# Nanobody mutants against a bacterial ABM domain-containing protein

Target, an ABM domain-containing protein: MSQPYLQVIAHYHAQPGAQEQVGALLARLAEHTRTEPANLYYEYFQSGSDPCHFVILEKYRDMHGLDEHRQTAHFQAIGIGQIIPLLARREVESHMVTPDS

Starting nanobody (both chains numbered sequentially): QLQLVETGGGLVKPGGSLRLSCVVSGFTVSSYWLAWVRQAPGKELEWVSSINPSGGLIYYEDSVKGRFTISTDNAKNTLYLQMSSLKPEDTAVYYCARLDLYRTVRNYWGQGTQVTVSS

This is the structural model for those sequences.
């Protein structure tokens, strides 16, 4: 039986010149995030046409799992403390997915 | 209107000290994560320090730990960066920023203040 999950799609737009730092920090954040019990998936991608543009695909059991992620020491230290100051802007959206069958 | 204004930069000799100020209007410093970032000539933007709304969580880039101190004064609605033991490598334009964690919102930046560390 497939269970519902929360799909999160985050767009990080690095300031010009900060894209290498953001990429390195995302690698570290991803490594820590995958250890969270409620994280089902975490992968990030750099746009081929705009190297300052990153997309992060995340899956959690539900919104509670995403809330726990945002409270982790690694998200606070790496995500909030280091990545976000290097971004020109960001957009985050999420929605529940109910798999077929 | 939301505004951040950095002041306190200048020319200083190696080993010297400066205090940067970021006076904000349009929001309360105790309501947002705030940060200092810097950019040296020809270099990438570099994160320096961040502080959370309550002031209980503070982070520093490794090269400035023990030399720089971030703080806020809620009564003056101001963010500070106390810099000591300054090195030529600290030469940069310093910017303060307000961070937004969860929505489609741009980070907000000041115009910057120049710090030059030179004999």
């Amino acid at each position: 039986m497939s269970q519902p999950y929360l799909q999160v799609i985050a767009h990080y737009h690095a300031q010009p010149g900060a894209q290498e730092q953001v990429g390195a920090l995302l690698a570290r954040l991803a490594e820590h995030t995958r250890t969270e019990p409620a994280n089902l998936y975490y992968e990030y991608f750099q746009s081929g046409s705009d190297p300052c543009h990153f997309v992060i695909l995340e899956k959690y059991r539900d919104m509670h799992g995403l809330d726990e992620h945002r409270q982790t020491a690694h998200f606070q230290a790496i995500g909030i403390g280091q990545i976000i100051p290097l971004l020109a802007r960001r957009e985050v959206e999420s929605h529940m997915v109910t798999p077929d069958s | 209107q939301l505004q951040l204004v950095e002041t306190g930069g200048g020319l200083v000799k190696p080993g010297g000290s400066l205090r940067l100020s970021c006076v904000v209007s349009g929001f309360t410093v105790s309501s947002y994560w705030l940060a200092w970032v810097r950019q040296a000539p020809g270099k990438e933007l570099e994160w320096v320090s961040s502080i959370n709304p309550s002031g209980g969580l503070i982070y520093y880039e490794d090269s400035v730990k023990g030399r720089f101190t971030i703080s806020t004064d809620n009564a003056k609605n101001t963010l500070y960066l106390q810099m000591s033991s300054l090195k030529p490598e600290d030469t940069a334009v310093y910017y303060c920023a307000r961070l937004d964690l969860y929505r489609t919102v741009r980070n907000y930046w000041g115009q910057g203040t120049q710090v030059t560390v030179s004999s």

Nothing here was measured: all structures and effects on binding are a model's predictions.

## Mutant 1

Do L57V and T104I make a stronger binder, a weaker one, or neither?

A weaker one, by prediction. The binder's Leu57 grazes target Gln76, and its Thr104 rests against target Glu91. The mutant cannot be placed reliably, and neither change can be blamed alone. The starting nanobody remains the parent sequence.

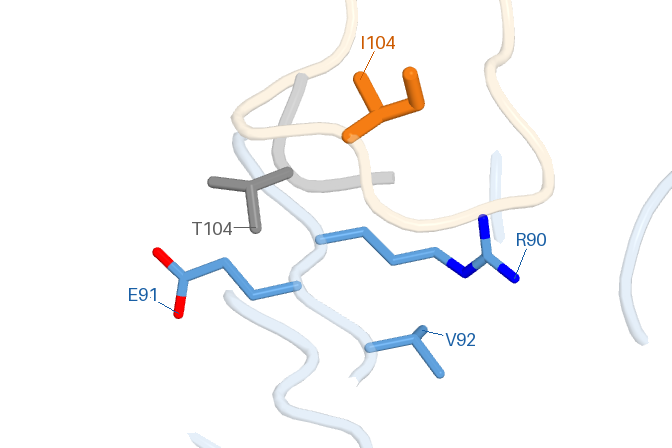
T104I near target Arg90, Glu91 and Val92, with the old side chain gray, the new one orange and target residues blue. These views use one predicted model apiece and draw its polar contacts as dashes; a bond that most other predictions lack is treated as absent in the text.

## Mutant 2

Would L101E with Y102D tighten or loosen the grip on the target?

Neither, the model suggests. In the binder's CDR3 loop, position 101 gives up its packing on target Ile80, while both new residues hydrogen-bond through their backbones to target Arg90. Binder Trp109 also gains contact with target Pro85, so gains may offset the loss. Neither change is kept.

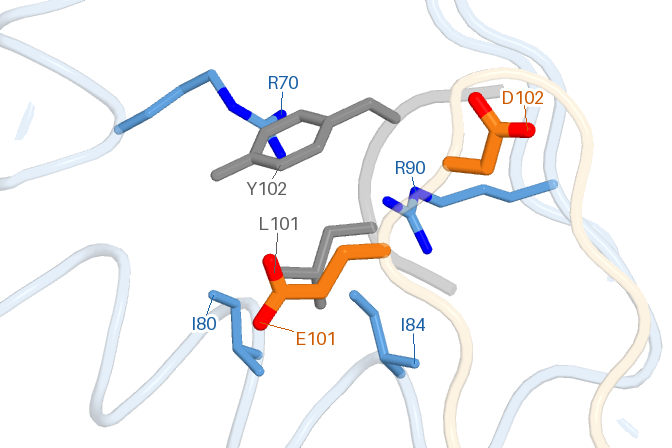
L101E and Y102D near target Arg70, Ile80, Ile84 and Arg90.

## Mutant 3

Could R106I boost the binder's affinity?

No, predicted binding falls sharply, and the change is dropped. Binder Arg106 lies against target Arg89, whereas the isoleucine mutant finds no dependable pose. Arginines can stack despite their like charges, which a short, branched side chain may be unable to imitate.

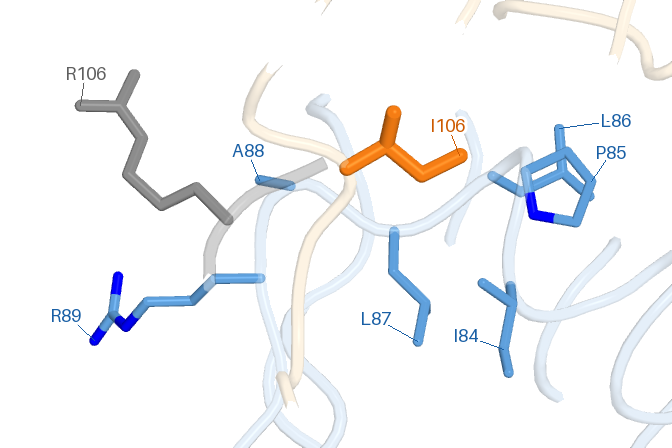
R106I, laid onto the parent's pose, near target Ile84 through Arg89.

## Mutant 4

Where does Y102K belong: stronger binder, weaker binder, or no change?

Stronger, as modelled, and it becomes the parent sequence. Binder Tyr102 only brushes target Arg70 and Arg90, while Lys102 makes a backbone hydrogen bond to that Arg90. Lysine may let the loop settle better, though Asp102 makes such a bond in mutant 2 with no net gain, so the bond is an incomplete explanation.

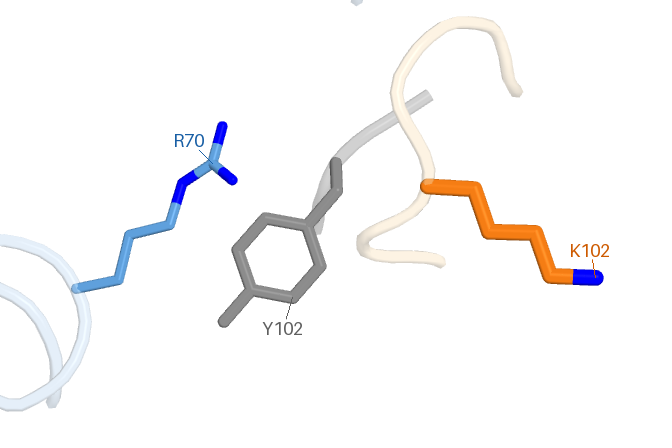
Y102K near target Arg70.

## Mutant 5

Would S50Y with Y59F tighten or loosen the binder's hold?

They are predicted to loosen it greatly, and neither is kept. In CDR2, binder Ser50 hydrogen-bonds to the backbone of target Gly81, and binder Tyr59 covers target Gln76 and Ala77. No convincing pose remains. Tyrosine may be too bulky at position 50, but the changes are not tested separately.

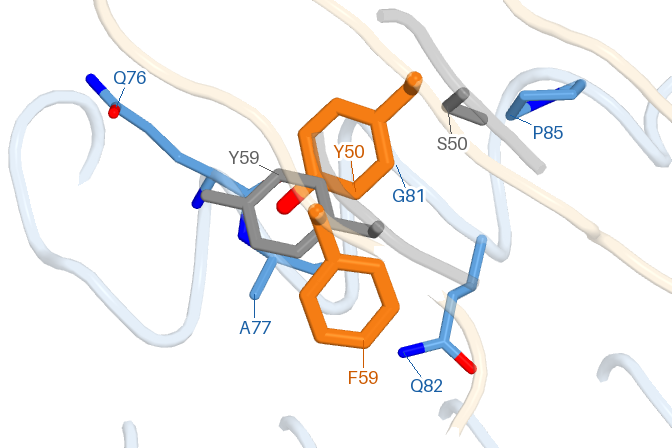
S50Y and Y59F near target Gln76, Ala77 and Gly81.

## Mutant 6

Could D100W improve binding?

No, computed binding weakens, so Asp100 stays. Both the old and new binder residues barely reach target Arg90, leaving the loss unexplained by contacts.

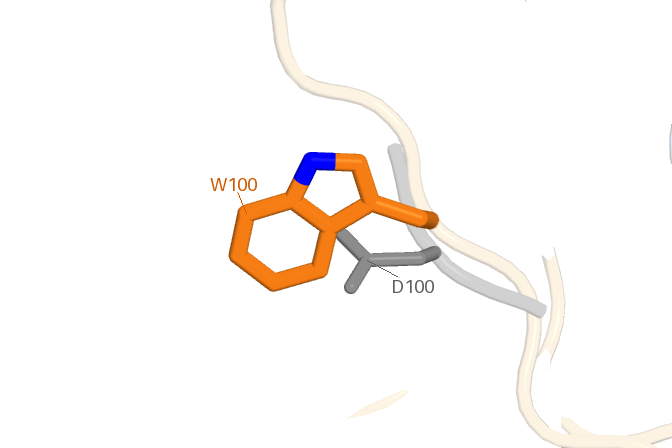
D100W, with no target residue close enough to draw.

## Mutant 7

Is the W33K mutant a stronger binder, a weaker one, or unchanged?

Far weaker in the model, so Trp33 stays. This CDR1 tryptophan sits against target Ile80, and with lysine the binder cannot be docked with confidence. A slender, charged side chain probably cannot replace a broad ring on this nonpolar surface.

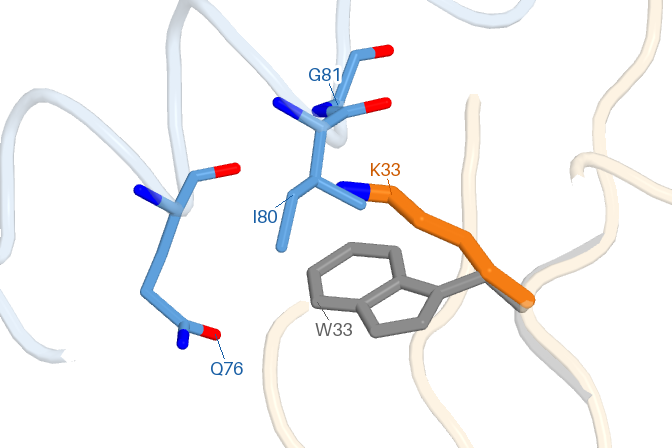
W33K, laid onto the parent's pose, near target Gln76, Ile80 and Gly81.

## Mutant 8

Would D100E tighten or loosen the grip?

Neither, by prediction, and the parent sequence stands. Binder Glu100 keeps the charge and the glancing contact with target Arg90, adding only a light touch on target Ile84, which presumably contributes little.

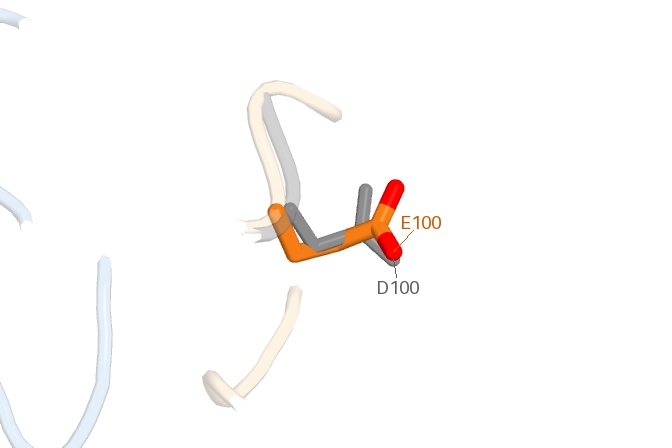
D100E, with no target residue near enough to show.

## Mutant 9

Could T104W with R106Y raise affinity?

No, expected affinity drops steeply, and both are discarded. Binder Thr104 skims target Arg90 and Glu91, while binder Arg106 leans on target Arg89. The mutant has no trustworthy pose. Losing Arg106 would fit with mutant 3, although the bulky tryptophan may contribute.

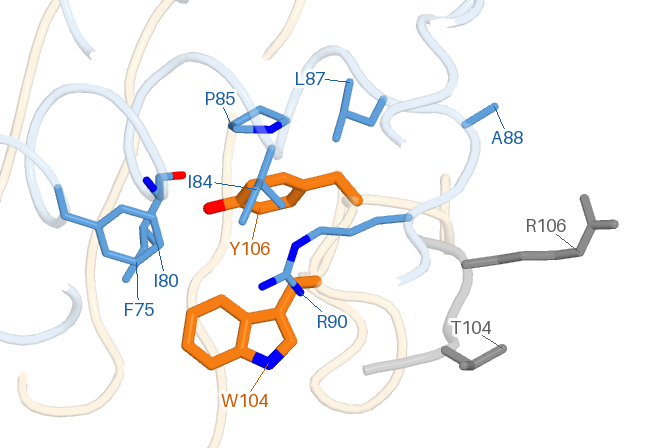
T104W and R106Y, laid onto the parent's pose, near target Ile80, Ile84, Ala88 and Arg90.

## Mutant 10

Does Y59W give a stronger binder, a weaker one, or no change?

A weaker one, the model predicts, so Tyr59 stays. Both binder rings lie on target Gln76 and Ala77, so the contacts do not show why the larger one fares worse.

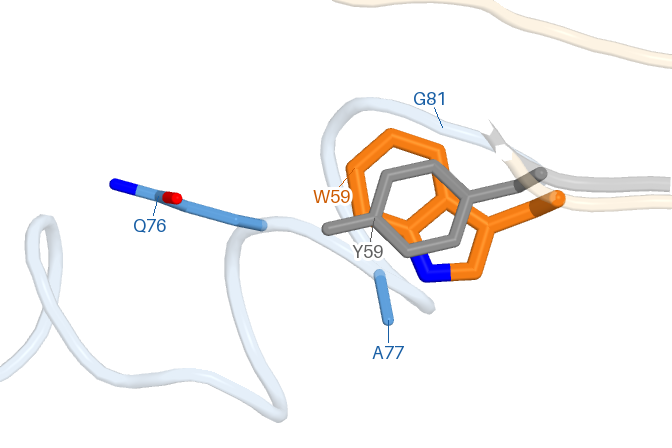
Y59W near target Gln76, Ala77 and Gly81.

## Mutant 11

Would W33M with L101W tighten or loosen the hold?

The modelled hold loosens greatly, and neither is kept. Binder Trp33 and Leu101 both meet target Ile80, with the leucine also reaching target Ile84. The mutant cannot be placed reliably. Both replacements are hydrophobic, suggesting that shape matters too, though either could be responsible.

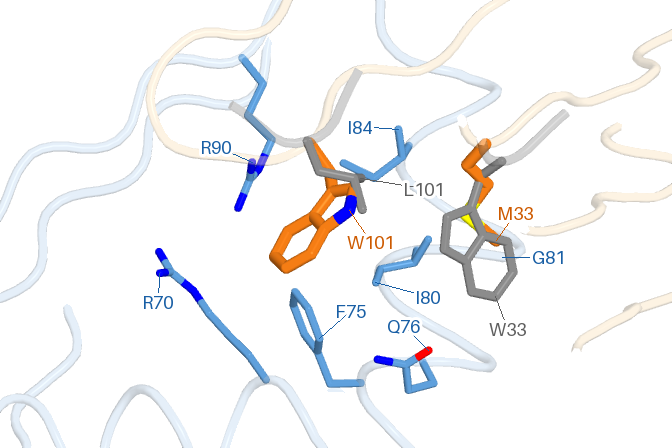
W33M and L101W near target Gln76, Ile80, Ile84 and Arg90.

## Mutant 12

Could T104N with V105G boost binding?

Yes, predicted binding rises greatly, and this becomes the parent sequence, retaining Y102K. Binder Asn104 only grazes target Arg90, Glu91 and Val92. Binder Gly105 keeps valine's backbone-to-backbone hydrogen bond with target Arg90, and binder Trp33 gains contact with target Gln76. Glycine's flexibility may ease the loop against the target strand, but this pair alone cannot assign credit.

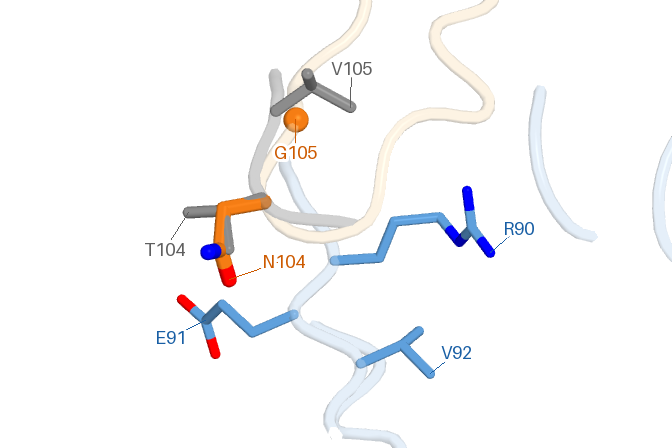
T104N and V105G near target Arg90, Glu91 and Val92.

## Mutant 13

Where does Y59G with N107V belong: stronger, weaker, or unchanged?

Far weaker, as computed, and both are dropped. Binder Gly59 loses the ring's contacts with target Gln76 and Ala77. Binder Asn107 hydrogen-bonds to the backbones of target Ile84 and Leu87, whereas valine merely packs there. New contacts, including Val107's backbone bond with target Ala88, apparently cannot make up for one or both losses.

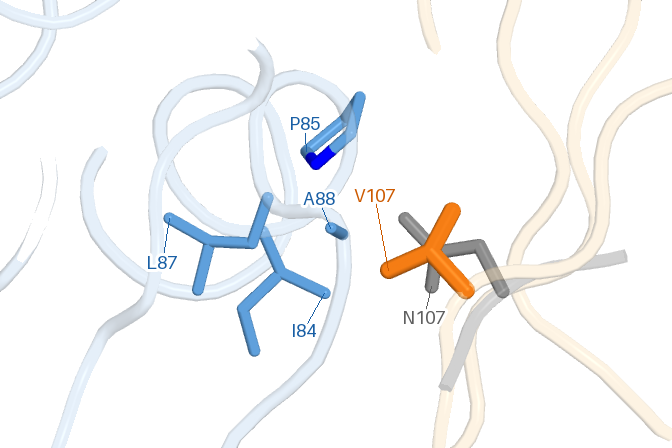
N107V near target Ile84, Pro85, Leu87 and Ala88.

## Mutant 14

Would A35Q with N107I tighten or loosen the grip?

The predicted grip loosens severely, with no reliable pose, so neither is kept. Binder Ala35 fits against target Pro85, where glutamine may crowd it. Isoleucine also cannot supply binder Asn107's side-chain hydrogen bonds. Either change could explain the loss.

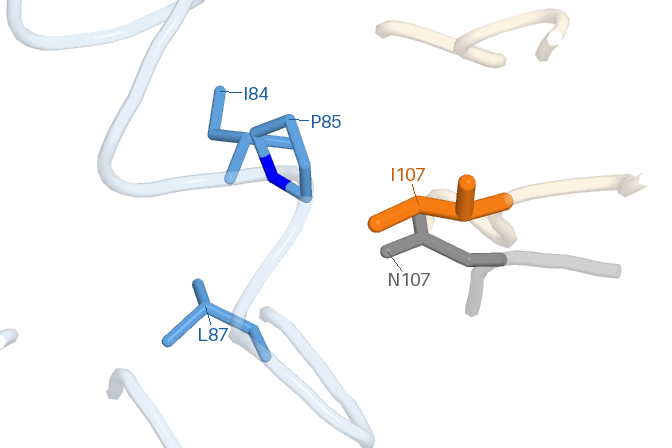
N107I near target Ile84, Pro85 and Leu87.

## Mutant 15

Could R103T with N104D increase affinity?

No, predicted affinity stays level, and the parent sequence stands. Binder Thr103 keeps the backbone pairing with target Val92 and adds packing there. Binder Asp104 forms a salt bridge with target Arg89 but sits near the target's negative Glu91, while binder Asp100 loses its backbone bond to target Arg90. These effects may cancel.

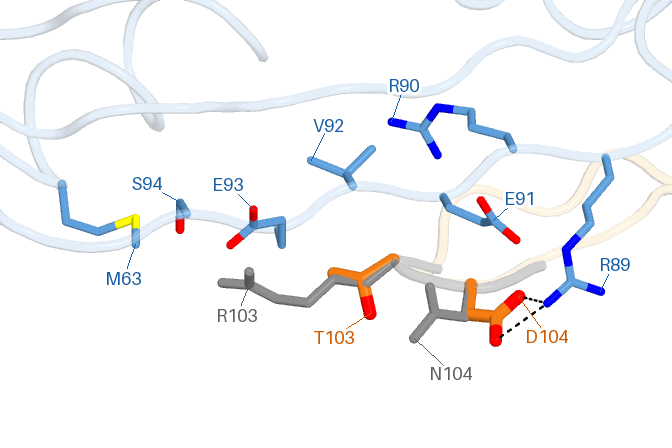
R103T and N104D near target Arg89 through Ser94.

## Mutant 16

Does N104T make a stronger binder, a weaker one, or neither?

Neither, in the model, so Asn104 stays. The binder's restored threonine rests on target Glu91, which asparagine only brushes. Since undoing T104N costs little, V105G probably accounts for the gain in mutant 12.

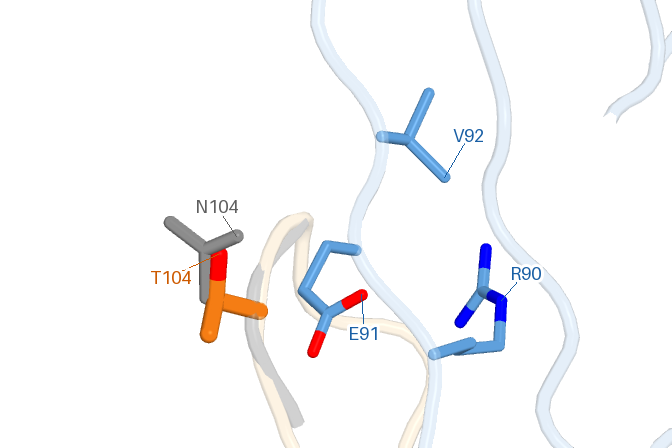
N104T near target Arg90, Glu91 and Val92.

## Mutant 17

Would L101Q tighten or loosen the hold?

It is expected to loosen it greatly, so Leu101 stays. Binder Gln101 keeps the backbone bond to target Arg90 but loses contact with target Ile80. That nonpolar packing seems important in this parent. Mutant 2 loses it without a net penalty, perhaps because it gains backbone bonds that this parent already has.

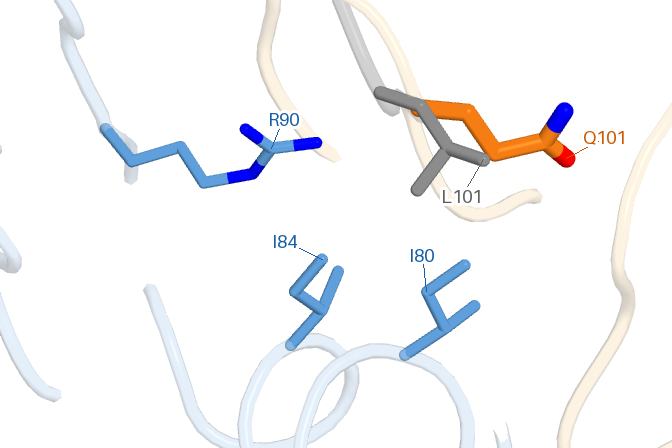
L101Q near target Ile80, Ile84 and Arg90.

## Mutant 18

Could N104L strengthen binding?

No, computed binding stays about level, and the change is not kept. Binder Leu104 lies more fully against target Glu91 than asparagine does, but as with threonine, the contact seems to add little.

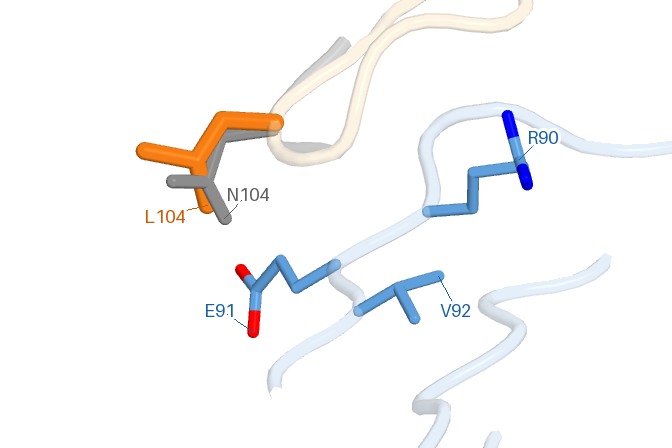
N104L near target Arg90, Glu91 and Val92.

## What this target wants from a binder

The best design overall carries Y102K, T104N and V105G: QLQLVETGGGLVKPGGSLRLSCVVSGFTVSSYWLAWVRQAPGKELEWVSSINPSGGLIYYEDSVKGRFTISTDNAKNTLYLQMSSLKPEDTAVYYCARLDLKRNGRNYWGQGTQVTVSS

It is predicted to bind far better than the start, with moderate confidence in the modelled interface.

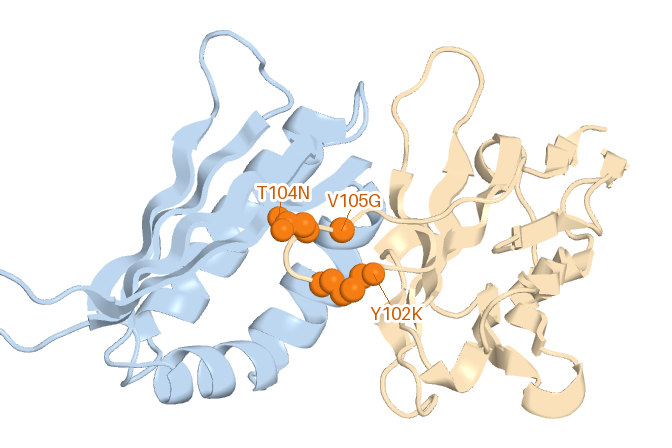
The final complex, with the target pale blue, the binder pale orange and the side chains changed by Y102K, T104N and V105G as orange spheres.

The predictions favor close-fitting, largely nonpolar cover over the target's helical surface from Gln76 to Leu86. The binder supplies aromatic rings at Trp33, Trp47 and Tyr59, leucines at 99 and 101, and small residues at Ala35 and Ser50. Trp47 and Leu99 are never varied, and the small residues change only in pairs, so their roles are less certain.

Along the target strand around Arg90, the predictions favor backbone hydrogen bonds from CDR3, with lysine at binder position 102 and glycine at 105. They also favor binder Arg106 against target Arg89 and, on evidence from paired changes, binder Asn107 bonding to the target backbone. With Gly105 present, binder position 104 accepts asparagine, threonine or leucine about equally.

The changes to avoid in the binder, by prediction, are lysine at 33, glutamine at 101, replacement of Arg106 or Asn107 with nonpolar residues, and tryptophan at 59 or 100.